The starting design was a 123-residue nanobody modelled against a DUF3846 domain-containing protein from Actinomycetes, possibly a single domain of it. Every structure and every effect on binding described here was calculated rather than measured.

Target sequence: MSIAFVLTTDDDIREVELPPPGGTRPAVCCEINARLLDVVRLTTRLDMWIDVEGHDVKPVNRVATALARRHGYTWQNYHGDVLLCGVNGDGDTIGLTREQTVGMLTHLLDVVT

Starting nanobody: EVQLVESGGGLVQPGGSLRLSCAASGFTYSPLNMGWFRQAPGQEREFVALIIDIVDRTDYSDSARGRFTISRDNAKNTVYLQMNSLKPEDTGVYFCAAGNSLRYNDAEAYRYWGQGTQVTVSS

The two are predicted to dock like this:
Amino acid sequence: MSIAFVLTTDDDIREVELPPPGGTRPAVCCEINARLLDVVRLTTRLDMWIDVEGHDVKPVNRVATALARRHGYTWQNYHGDVLLCGVNGDGDTIGLTREQTVGMLTHLLDVVT
Amino acid sequence: EVQLVESGGGLVQPGGSLRLSCAASGFTYSPLNMGWFRQAPGQEREFVALIIDIVDRTDYSDSARGRFTISRDNAKNTVYLQMNSLKPEDTGVYFCAAGNSLRYNDAEAYRYWGQGTQVTVSS
Repeated sequence: MSIAFVLTTDDDIREVELPPPGGTRPAVCCEINARLLDVVRLTTRLDMWIDVEGHDVKPVNRVATALARRHGYTWQNYHGDVLLCGVNGDGDTIGLTREQTVGMLTHLLDVVT
Repeated sequence: EVQLVESGGGLVQPGGSLRLSCAASGFTYSPLNMGWFRQAPGQEREFVALIIDIVDRTDYSDSARGRFTISRDNAKNTVYLQMNSLKPEDTGVYFCAAGNSLRYNDAEAYRYWGQGTQVTVSS
């Protein structure tokens, strides 16, 4: 089971199931309502997928922006819903383990306080 | 459909104790946050206590810390608030809330609410 999380512009977090390999990009487009995607590599094992066009038409995602800043991405705001997922040593998109999920949620909670 | 049902409110003397319960039903997936807010007449709802089970975190307002304890029974889908050393200023309607918001102490961030249970602390 491959689980990822959508972080919304309303500071909500939503669990989503990732499709088998090969279906990732269309599924992410659907989940965050994006036509064109980019990936922000937060760590070697954690990716944040974003809507490339979100800057023009979507509200700032302040928690995603704060999370990115804590990982050194300090020069821009991020817009719209984002998707957080794992990545393996080969660069493949994978689900988050329970340990990664706990760590991510703990970090996000620290960011918003 | 999601329902939160509070119980356990009542009239108590200062220094007394009450245990509130919030029975949750209708969730497909457990919410990130479950917690308690309270509202005195003429006031806005204020944060009291929160539990985020997946990360084993609880949090309390300054007024509740040290006197109140939040807990959760996942088998019963029920959240409890043990309130000790009650004071007249604790009087109000206590609401159970649930949501997926990282802004857990902000009432506007919660999607699901119970109907409330009255707590009155009076000498």

Numbering runs sequentially along each chain and follows no antibody scheme. The nanobody lay across a target helix and a neighbouring strand. Leu32 of CDR1 and Ile52, Ile54 and Val55 of CDR2 covered the helix at Val102, Leu105 and Leu109, while Arg57 formed a salt bridge with target Asp110. In CDR3, Asn100 and Leu102 made backbone hydrogen bonds to the strand at Ile13 and Asp11, and Leu102 and Tyr104 also leaned on the helix. Binder Arg103 paired with target Asp11 but lay near the like-charged target Arg62.

## Mutant 1: R103Q

R103Q in CDR3 left predicted binding essentially unchanged. Glutamine kept the hydrogen bond to the backbone of target Asp10 and engaged Asp12, giving up both the Asp11 salt bridge and the like-charge encounter with Arg62. CDR1 gained contacts, while CDR3 lost its backbone bonds to target Asp11 and Ile13. Gains and losses apparently cancelled, and the starting design remained the current lead.

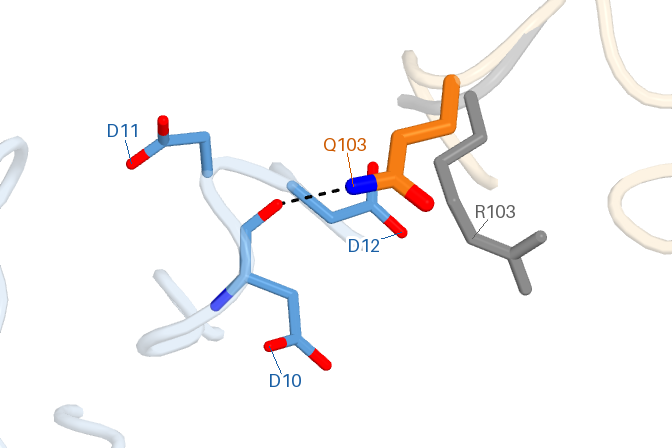
R103Q near target Asp10, Asp11 and Asp12, with the old binder laid onto the new pose (old side chain gray, new orange, target residues blue). Only one of the repeated predictions is pictured each time, with dashes for its possible hydrogen bonds; the discussion ignores those that don't recur across predictions.

## Mutant 2: Y29R

Predicted binding was improved by Y29R in CDR1. The tyrosine had only grazed target Glu15, whereas arginine lay against it, formed a salt bridge and hydrogen-bonded to its backbone. A flexible cation plausibly suited this acidic stretch of strand better than a rigid ring. This mutant became the current lead.

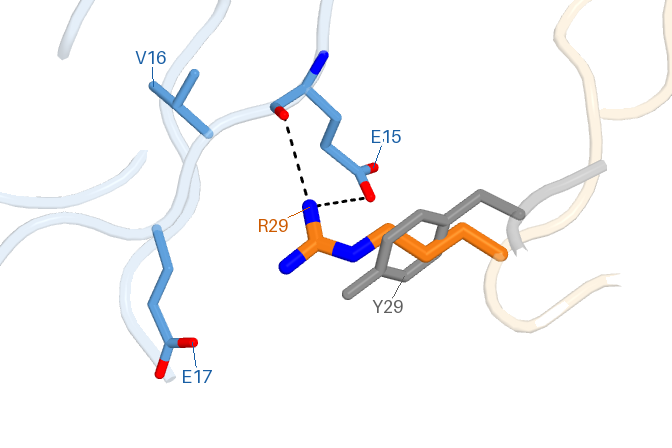
Y29R beside target Glu15, Val16 and Glu17.

## Mutant 3: Y110K

The CDR3 substitution Y110K was strongly disfavored by the calculation. Binder Tyr110 had no consistent contact with the target, yet with lysine the nanobody could no longer be placed reliably. The contacts do not explain this, although the ring may have supported the shape of CDR3.

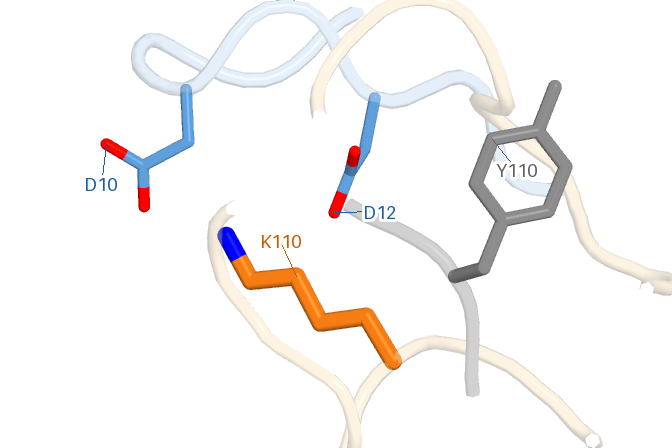
Y110K laid onto the earlier design's pose, with target Asp10 and Asp12.

## Mutant 4: R29V and N100F

Together, R29V in CDR1 and N100F in CDR3 were predicted to be harmless, with no clear gain. Valine and phenylalanine both rested against target Glu15, but the arginine's polar bonds to it disappeared, as did the backbone bonds to target Ile13 and Asp11. Binder Leu102 and Arg103 engaged target Asp12, the latter through a salt bridge, which may have compensated. Neither substitution was kept.

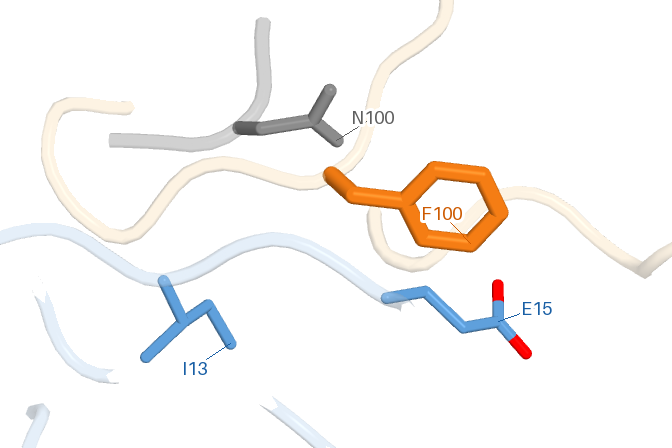
N100F with target Ile13 and Glu15.

## Mutant 5: V55Y

With V55Y in CDR2, the modelled interface deteriorated sharply. Valine had sat against Val102 and Leu105 of the target helix, and the tyrosine mutant gave no dependable complex. A site that suited a compact, branched side chain probably could not accommodate a long aromatic one.

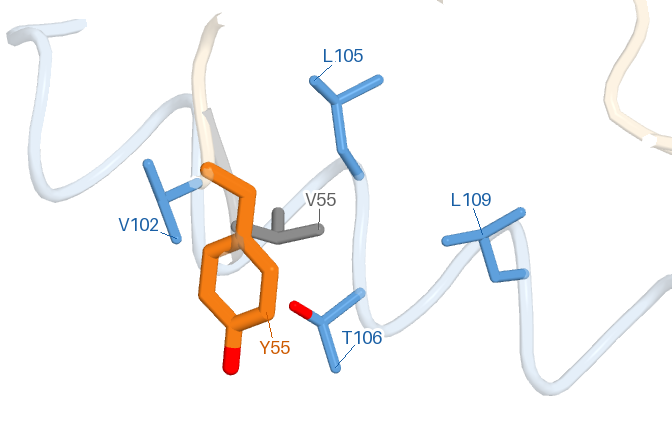
V55Y facing target Val102, Leu105, Thr106 and Leu109.

## Mutant 6: N100S and S101P

The adjacent CDR3 substitutions N100S and S101P outperformed the current lead in silico by a wide margin. Ser100 took over the hydrogen bond to target Asp12 that Ser101 had been making, and Pro101 settled against target Ile13. The backbone bonds to Ile13 and Asp11 were lost, along with the salt bridge from binder Arg57 to target Asp110.

The other loops adjusted too: Arg29 reached target Ile3, Leu32 reached target Phe5, and Ile54 exchanged target Leu105 for Arg98. Proline may have stiffened CDR3 and added nonpolar contact while serine preserved the polar link, but this mutant alone could not apportion the credit. Both substitutions were carried forward.

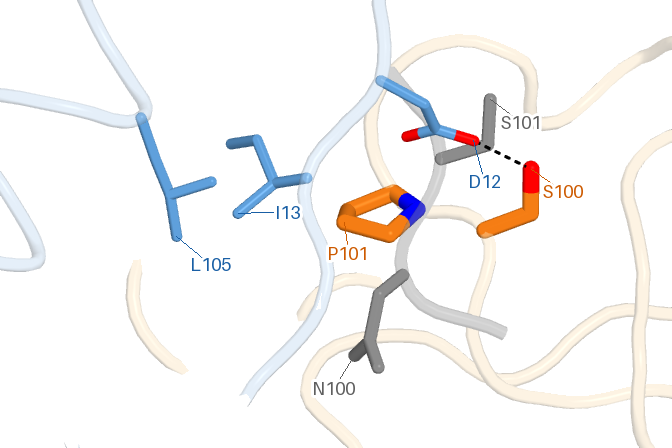
N100S and S101P near target Asp12, Ile13 and Leu105, with the old binder laid onto the new pose.

## Mutant 7: Y110K

In the remodelled CDR3, Y110K greatly reduced predicted binding. As before, the tyrosine had no steady partner on the target, and lysine left the binding mode unresolved. The same result in two backgrounds suggested a structural role within the nanobody.

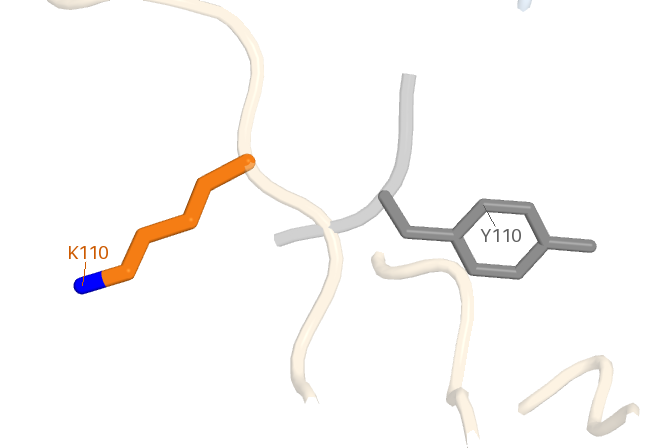
Y110K laid onto the earlier design's pose, with no target residue close enough to draw.

## Mutant 8: L32Q and I54E

L32Q in CDR1 with I54E in CDR2 was predicted to be very harmful. Leu32 had touched target Phe5, Glu15 and Leu105, and Ile54 had touched target Arg98 and Val102; the mutant had no trustworthy placement. Glutamate might in principle have paired with Arg98, but putting polar groups on this largely hydrophobic surface probably cost too much. Either substitution could have been responsible.

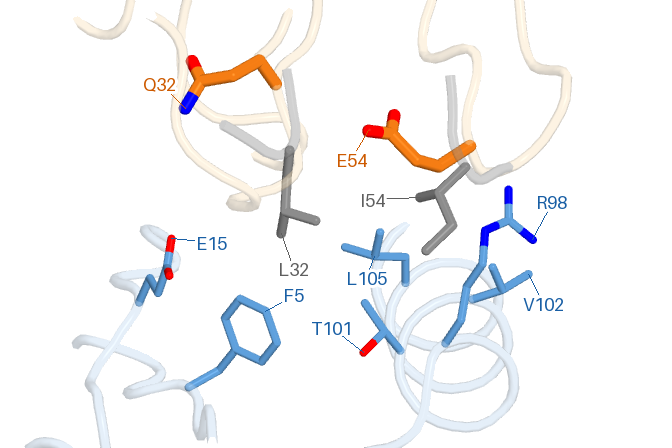
L32Q and I54E among target Phe5, Glu15, Arg98, Thr101, Val102 and Leu105.

## Mutant 9: I52L and R103N

The calculation heavily disfavored I52L in CDR2 combined with R103N in CDR3. Ile52 had rested on target Leu109 and Arg103 along target Asp10, Asp11 and Asp12, and no convincing complex remained. Altered branching at the helix or shorter reach toward the aspartates could have been at fault, but the two were not separated.

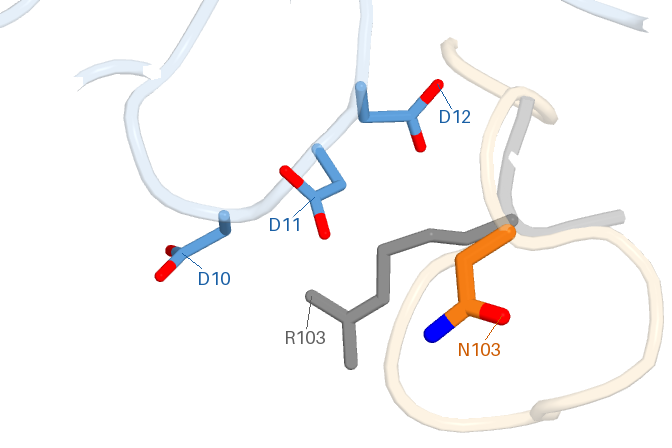
R103N laid onto the earlier design's pose, beside target Asp10, Asp11 and Asp12.

## Mutant 10: V55K and L102I

The mutant carrying V55K in CDR2 and L102I in CDR3 underperformed badly in silico. Binder Leu102 had bridged target Asp11, Asp12 and Ile13 on the strand and Leu108, Leu109 and Val112 on the helix. Isoleucine branches closer to the backbone and may have fitted poorly there, while lysine brought a charge to the position facing target Val102 and Leu105. The model was too uncertain to show either effect.

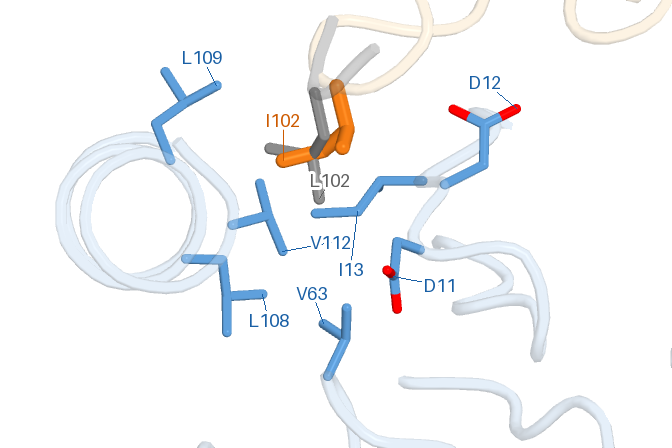
L102I amid target Asp11, Asp12, Ile13, Val63, Leu108, Leu109 and Val112.

## Mutant 11: R29T

The modelled interface improved with R29T in CDR1. In the current lead, Arg29 no longer paired with target Glu15 and lay instead against Met1 and Ile3. Threonine contacted both Ile3 and Glu15, while binder Arg111 in CDR3 now formed a salt bridge with Glu15 and rested on target Arg14. Binder Arg103 also regained its bond to the backbone of target Asp10. The smaller, neutral residue may have left Glu15 open to a better-placed arginine. This mutant became the current lead.

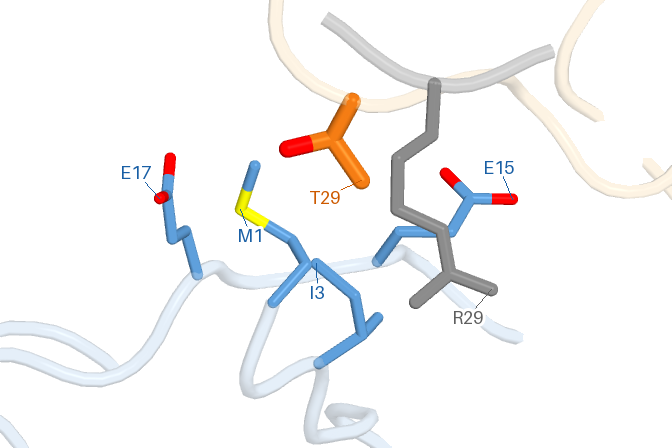
R29T with target Met1, Ile3, Glu15 and Glu17.

## Mutant 12: L102W and Y104L

Predicted binding was severely reduced by the CDR3 pair L102W and Y104L. Binder Leu102 had filled the space between strand and helix, and Tyr104 had covered target Leu109. No reliable arrangement emerged for the mutant. Tryptophan was plausibly too bulky for the leucine's site, though losing the tyrosine ring could also have mattered.

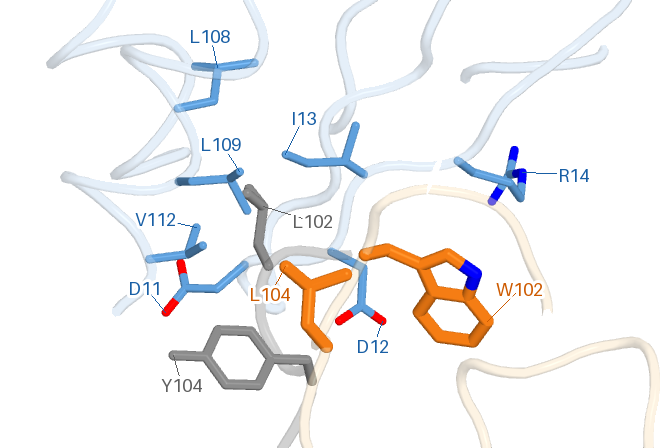
L102W and Y104L with target Asp11, Asp12, Ile13, Arg14, Leu108, Leu109 and Val112.

## Mutant 13: V55W and R57Y

V55W and R57Y, both in CDR2, were strongly disfavored by the calculation. Arg57 had by now only brushed target Leu109, whereas Val55 still sat on target Val102 and Leu105. The mutant could not be positioned with confidence. Given V55Y, crowding by tryptophan seemed the likelier cause, though R57Y was never tested alone.

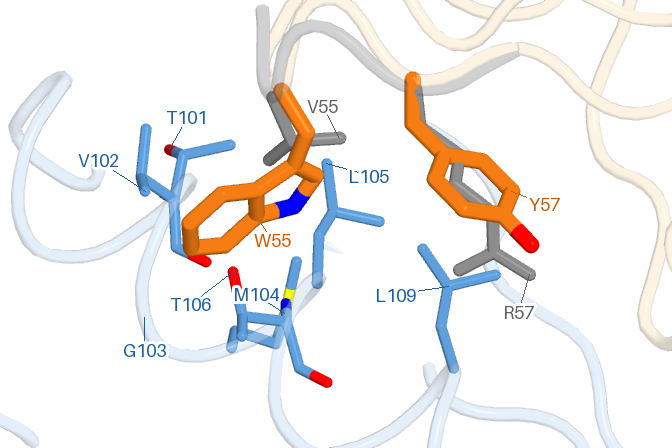
V55W and R57Y laid onto the earlier design's pose, with target Thr101 through Thr106 and Leu109.

## Mutant 14: S100N and R111K

Combining S100N and R111K in CDR3 made the modelled interface deteriorate markedly. Asn100 lost the serine's hydrogen bond to target Asp12 and merely skimmed Asp12 and Ile13. Lys111, despite its charge, kept neither the salt bridge to target Glu15 nor the contact with Arg14. Binder Thr29 and Arg103 also released Glu15 and Asp12, respectively, so a chemically conservative pair had cost contacts all along the strand.

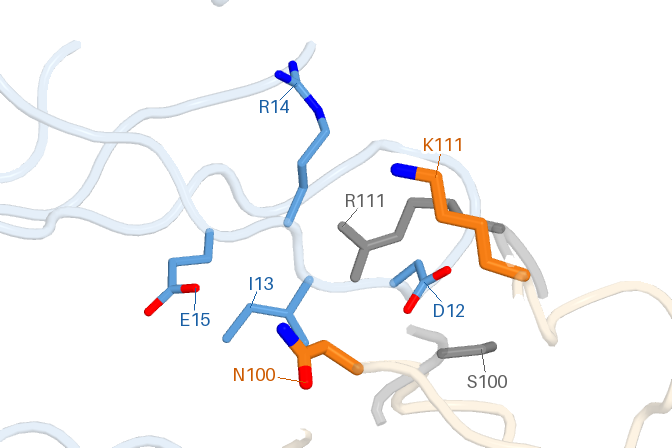
S100N and R111K along target Asp12, Ile13, Arg14 and Glu15.

## Mutant 15: R103H

R103H in CDR3 was predicted to be highly harmful. Arginine had hydrogen-bonded to the backbone of target Asp10 and lain along Asp11 and Asp12; histidine yielded no well-defined complex. Since glutamine had been tolerated, albeit in the starting design, reach and flexibility may have mattered more here than charge.

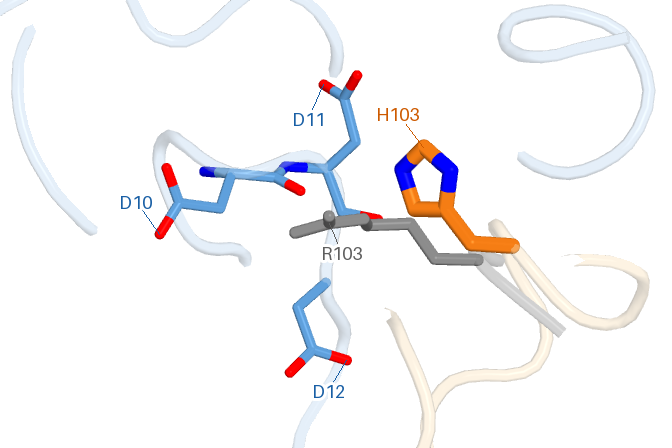
R103H beside target Asp10, Asp11 and Asp12.

## Mutant 16: S100N

On its own, S100N in CDR3 drastically underperformed the current lead in silico. Without the serine that bonded to target Asp12, the nanobody had no secure placement. Asparagine had been workable beside the original Ser101, so the need for serine probably arose from the geometry of the proline-containing loop.

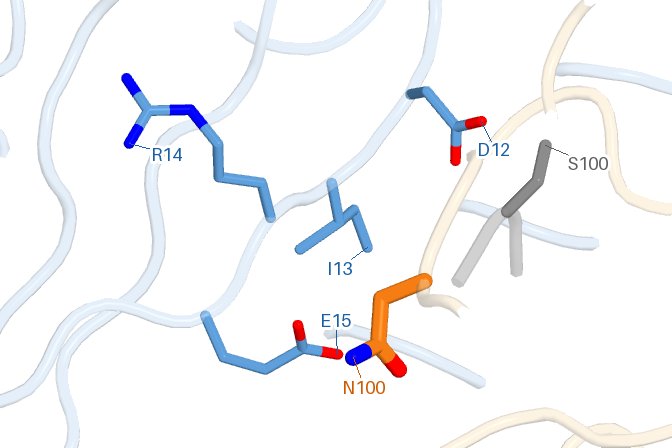
S100N laid onto the earlier design's pose, with target Asp12, Ile13, Arg14 and Glu15.

## Mutant 17: I54T and R111Q

I54T in CDR2 with R111Q in CDR3 greatly reduced predicted binding. Ile54 had contacted target Arg98, Thr101 and Val102, and Arg111 had held target Arg14 and Glu15. Threonine offers less nonpolar surface and glutamine cannot form a salt bridge, so either could explain why no credible complex was found.

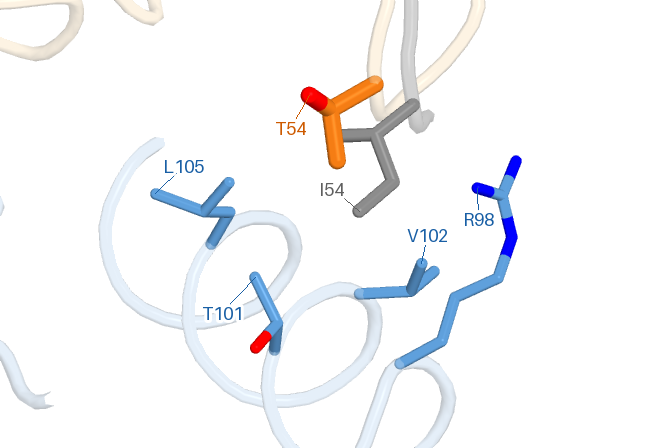
I54T facing target Arg98, Thr101, Val102 and Leu105.

## Mutant 18: Y104K

The calculation strongly disfavored Y104K in CDR3. Tyrosine had lain against target Leu109, whereas lysine made only glancing contact with Leu109 and Thr113. Binder Leu102 and Arg103 lost their hydrogen bonds to target Asp12 and Asp10, and Thr29 left target Glu15. Binder Arg57 recovered its contact with Leu109 and its salt bridge to target Asp110, evidently not enough to compensate. The ring probably helped seat CDR3 as a whole.

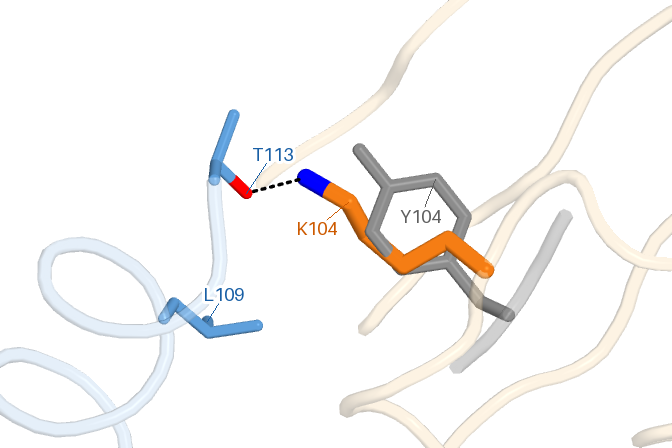
Y104K near target Leu109 and Thr113.

## Mutant 19: S100K

S100K in CDR3 was predicted to be severely harmful. Although lysine might have paired with target Asp12, the serine's hydrogen-bond partner, the binding mode became uncertain. As with asparagine, the side chain was probably too large for this loop conformation.

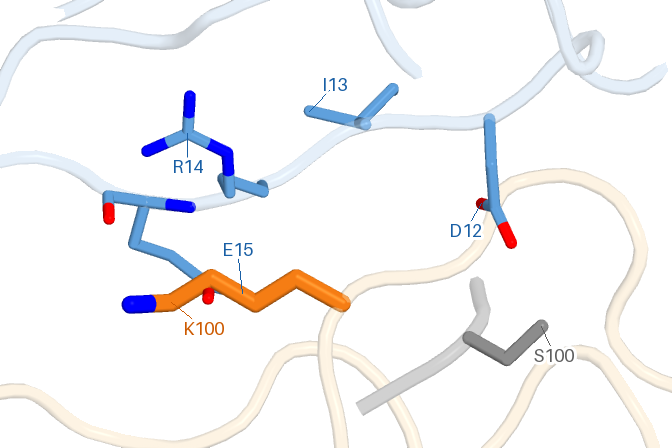
S100K laid onto the earlier design's pose, with target Asp12, Ile13, Arg14 and Glu15.

## The final design and what the target wants

The best design overall was mutant 11, which differed from the start by Y29T (reached through arginine), N100S and S101P. Its predicted binding was greatly improved over the starting design, and its interface was modelled with confidence.

Final nanobody: EVQLVESGGGLVQPGGSLRLSCAASGFTTSPLNMGWFRQAPGQEREFVALIIDIVDRTDYSDSARGRFTISRDNAKNTVYLQMNSLKPEDTGVYFCAAGSPLRYNDAEAYRYWGQGTQVTVSS

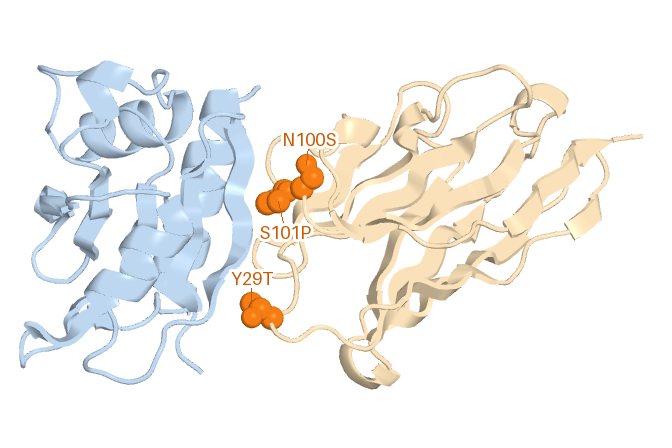
The whole final complex, with the target pale blue, the binder pale orange and the side chains from Y29T, N100S and S101P as orange spheres.

The predictions favor a binder that covers the hydrophobic face of the target helix while making polar contacts along the acidic strand. On the helix, that means aliphatic side chains at binder positions 32, 52, 54 and 55, with a compact one at 55, and the ring of Tyr104 against target Leu109. Binder Leu102 links helix and strand. Positions 32, 52, 54 and 102 were changed only in double mutants, so their individual needs are less certain.

Along the strand, the predictions favor a small hydrogen-bonding Ser100 at target Asp12, Pro101 against target Ile13, and a long, flexible polar residue at 103 reaching the backbone of target Asp10. Target Glu15 was best served by a modest, neutral Thr29 together with a salt bridge from Arg111.

The calculations argue against aromatic bulk at binder position 55, histidine at 103, larger residues at 100 beside the proline, and probably polar groups on the hydrophobic patch. Positive charge alone is not enough for this acidic site, since lysine was disfavored at 100, 104 and 110. Binder Tyr110 is best retained, even though it made no steady contact with the target.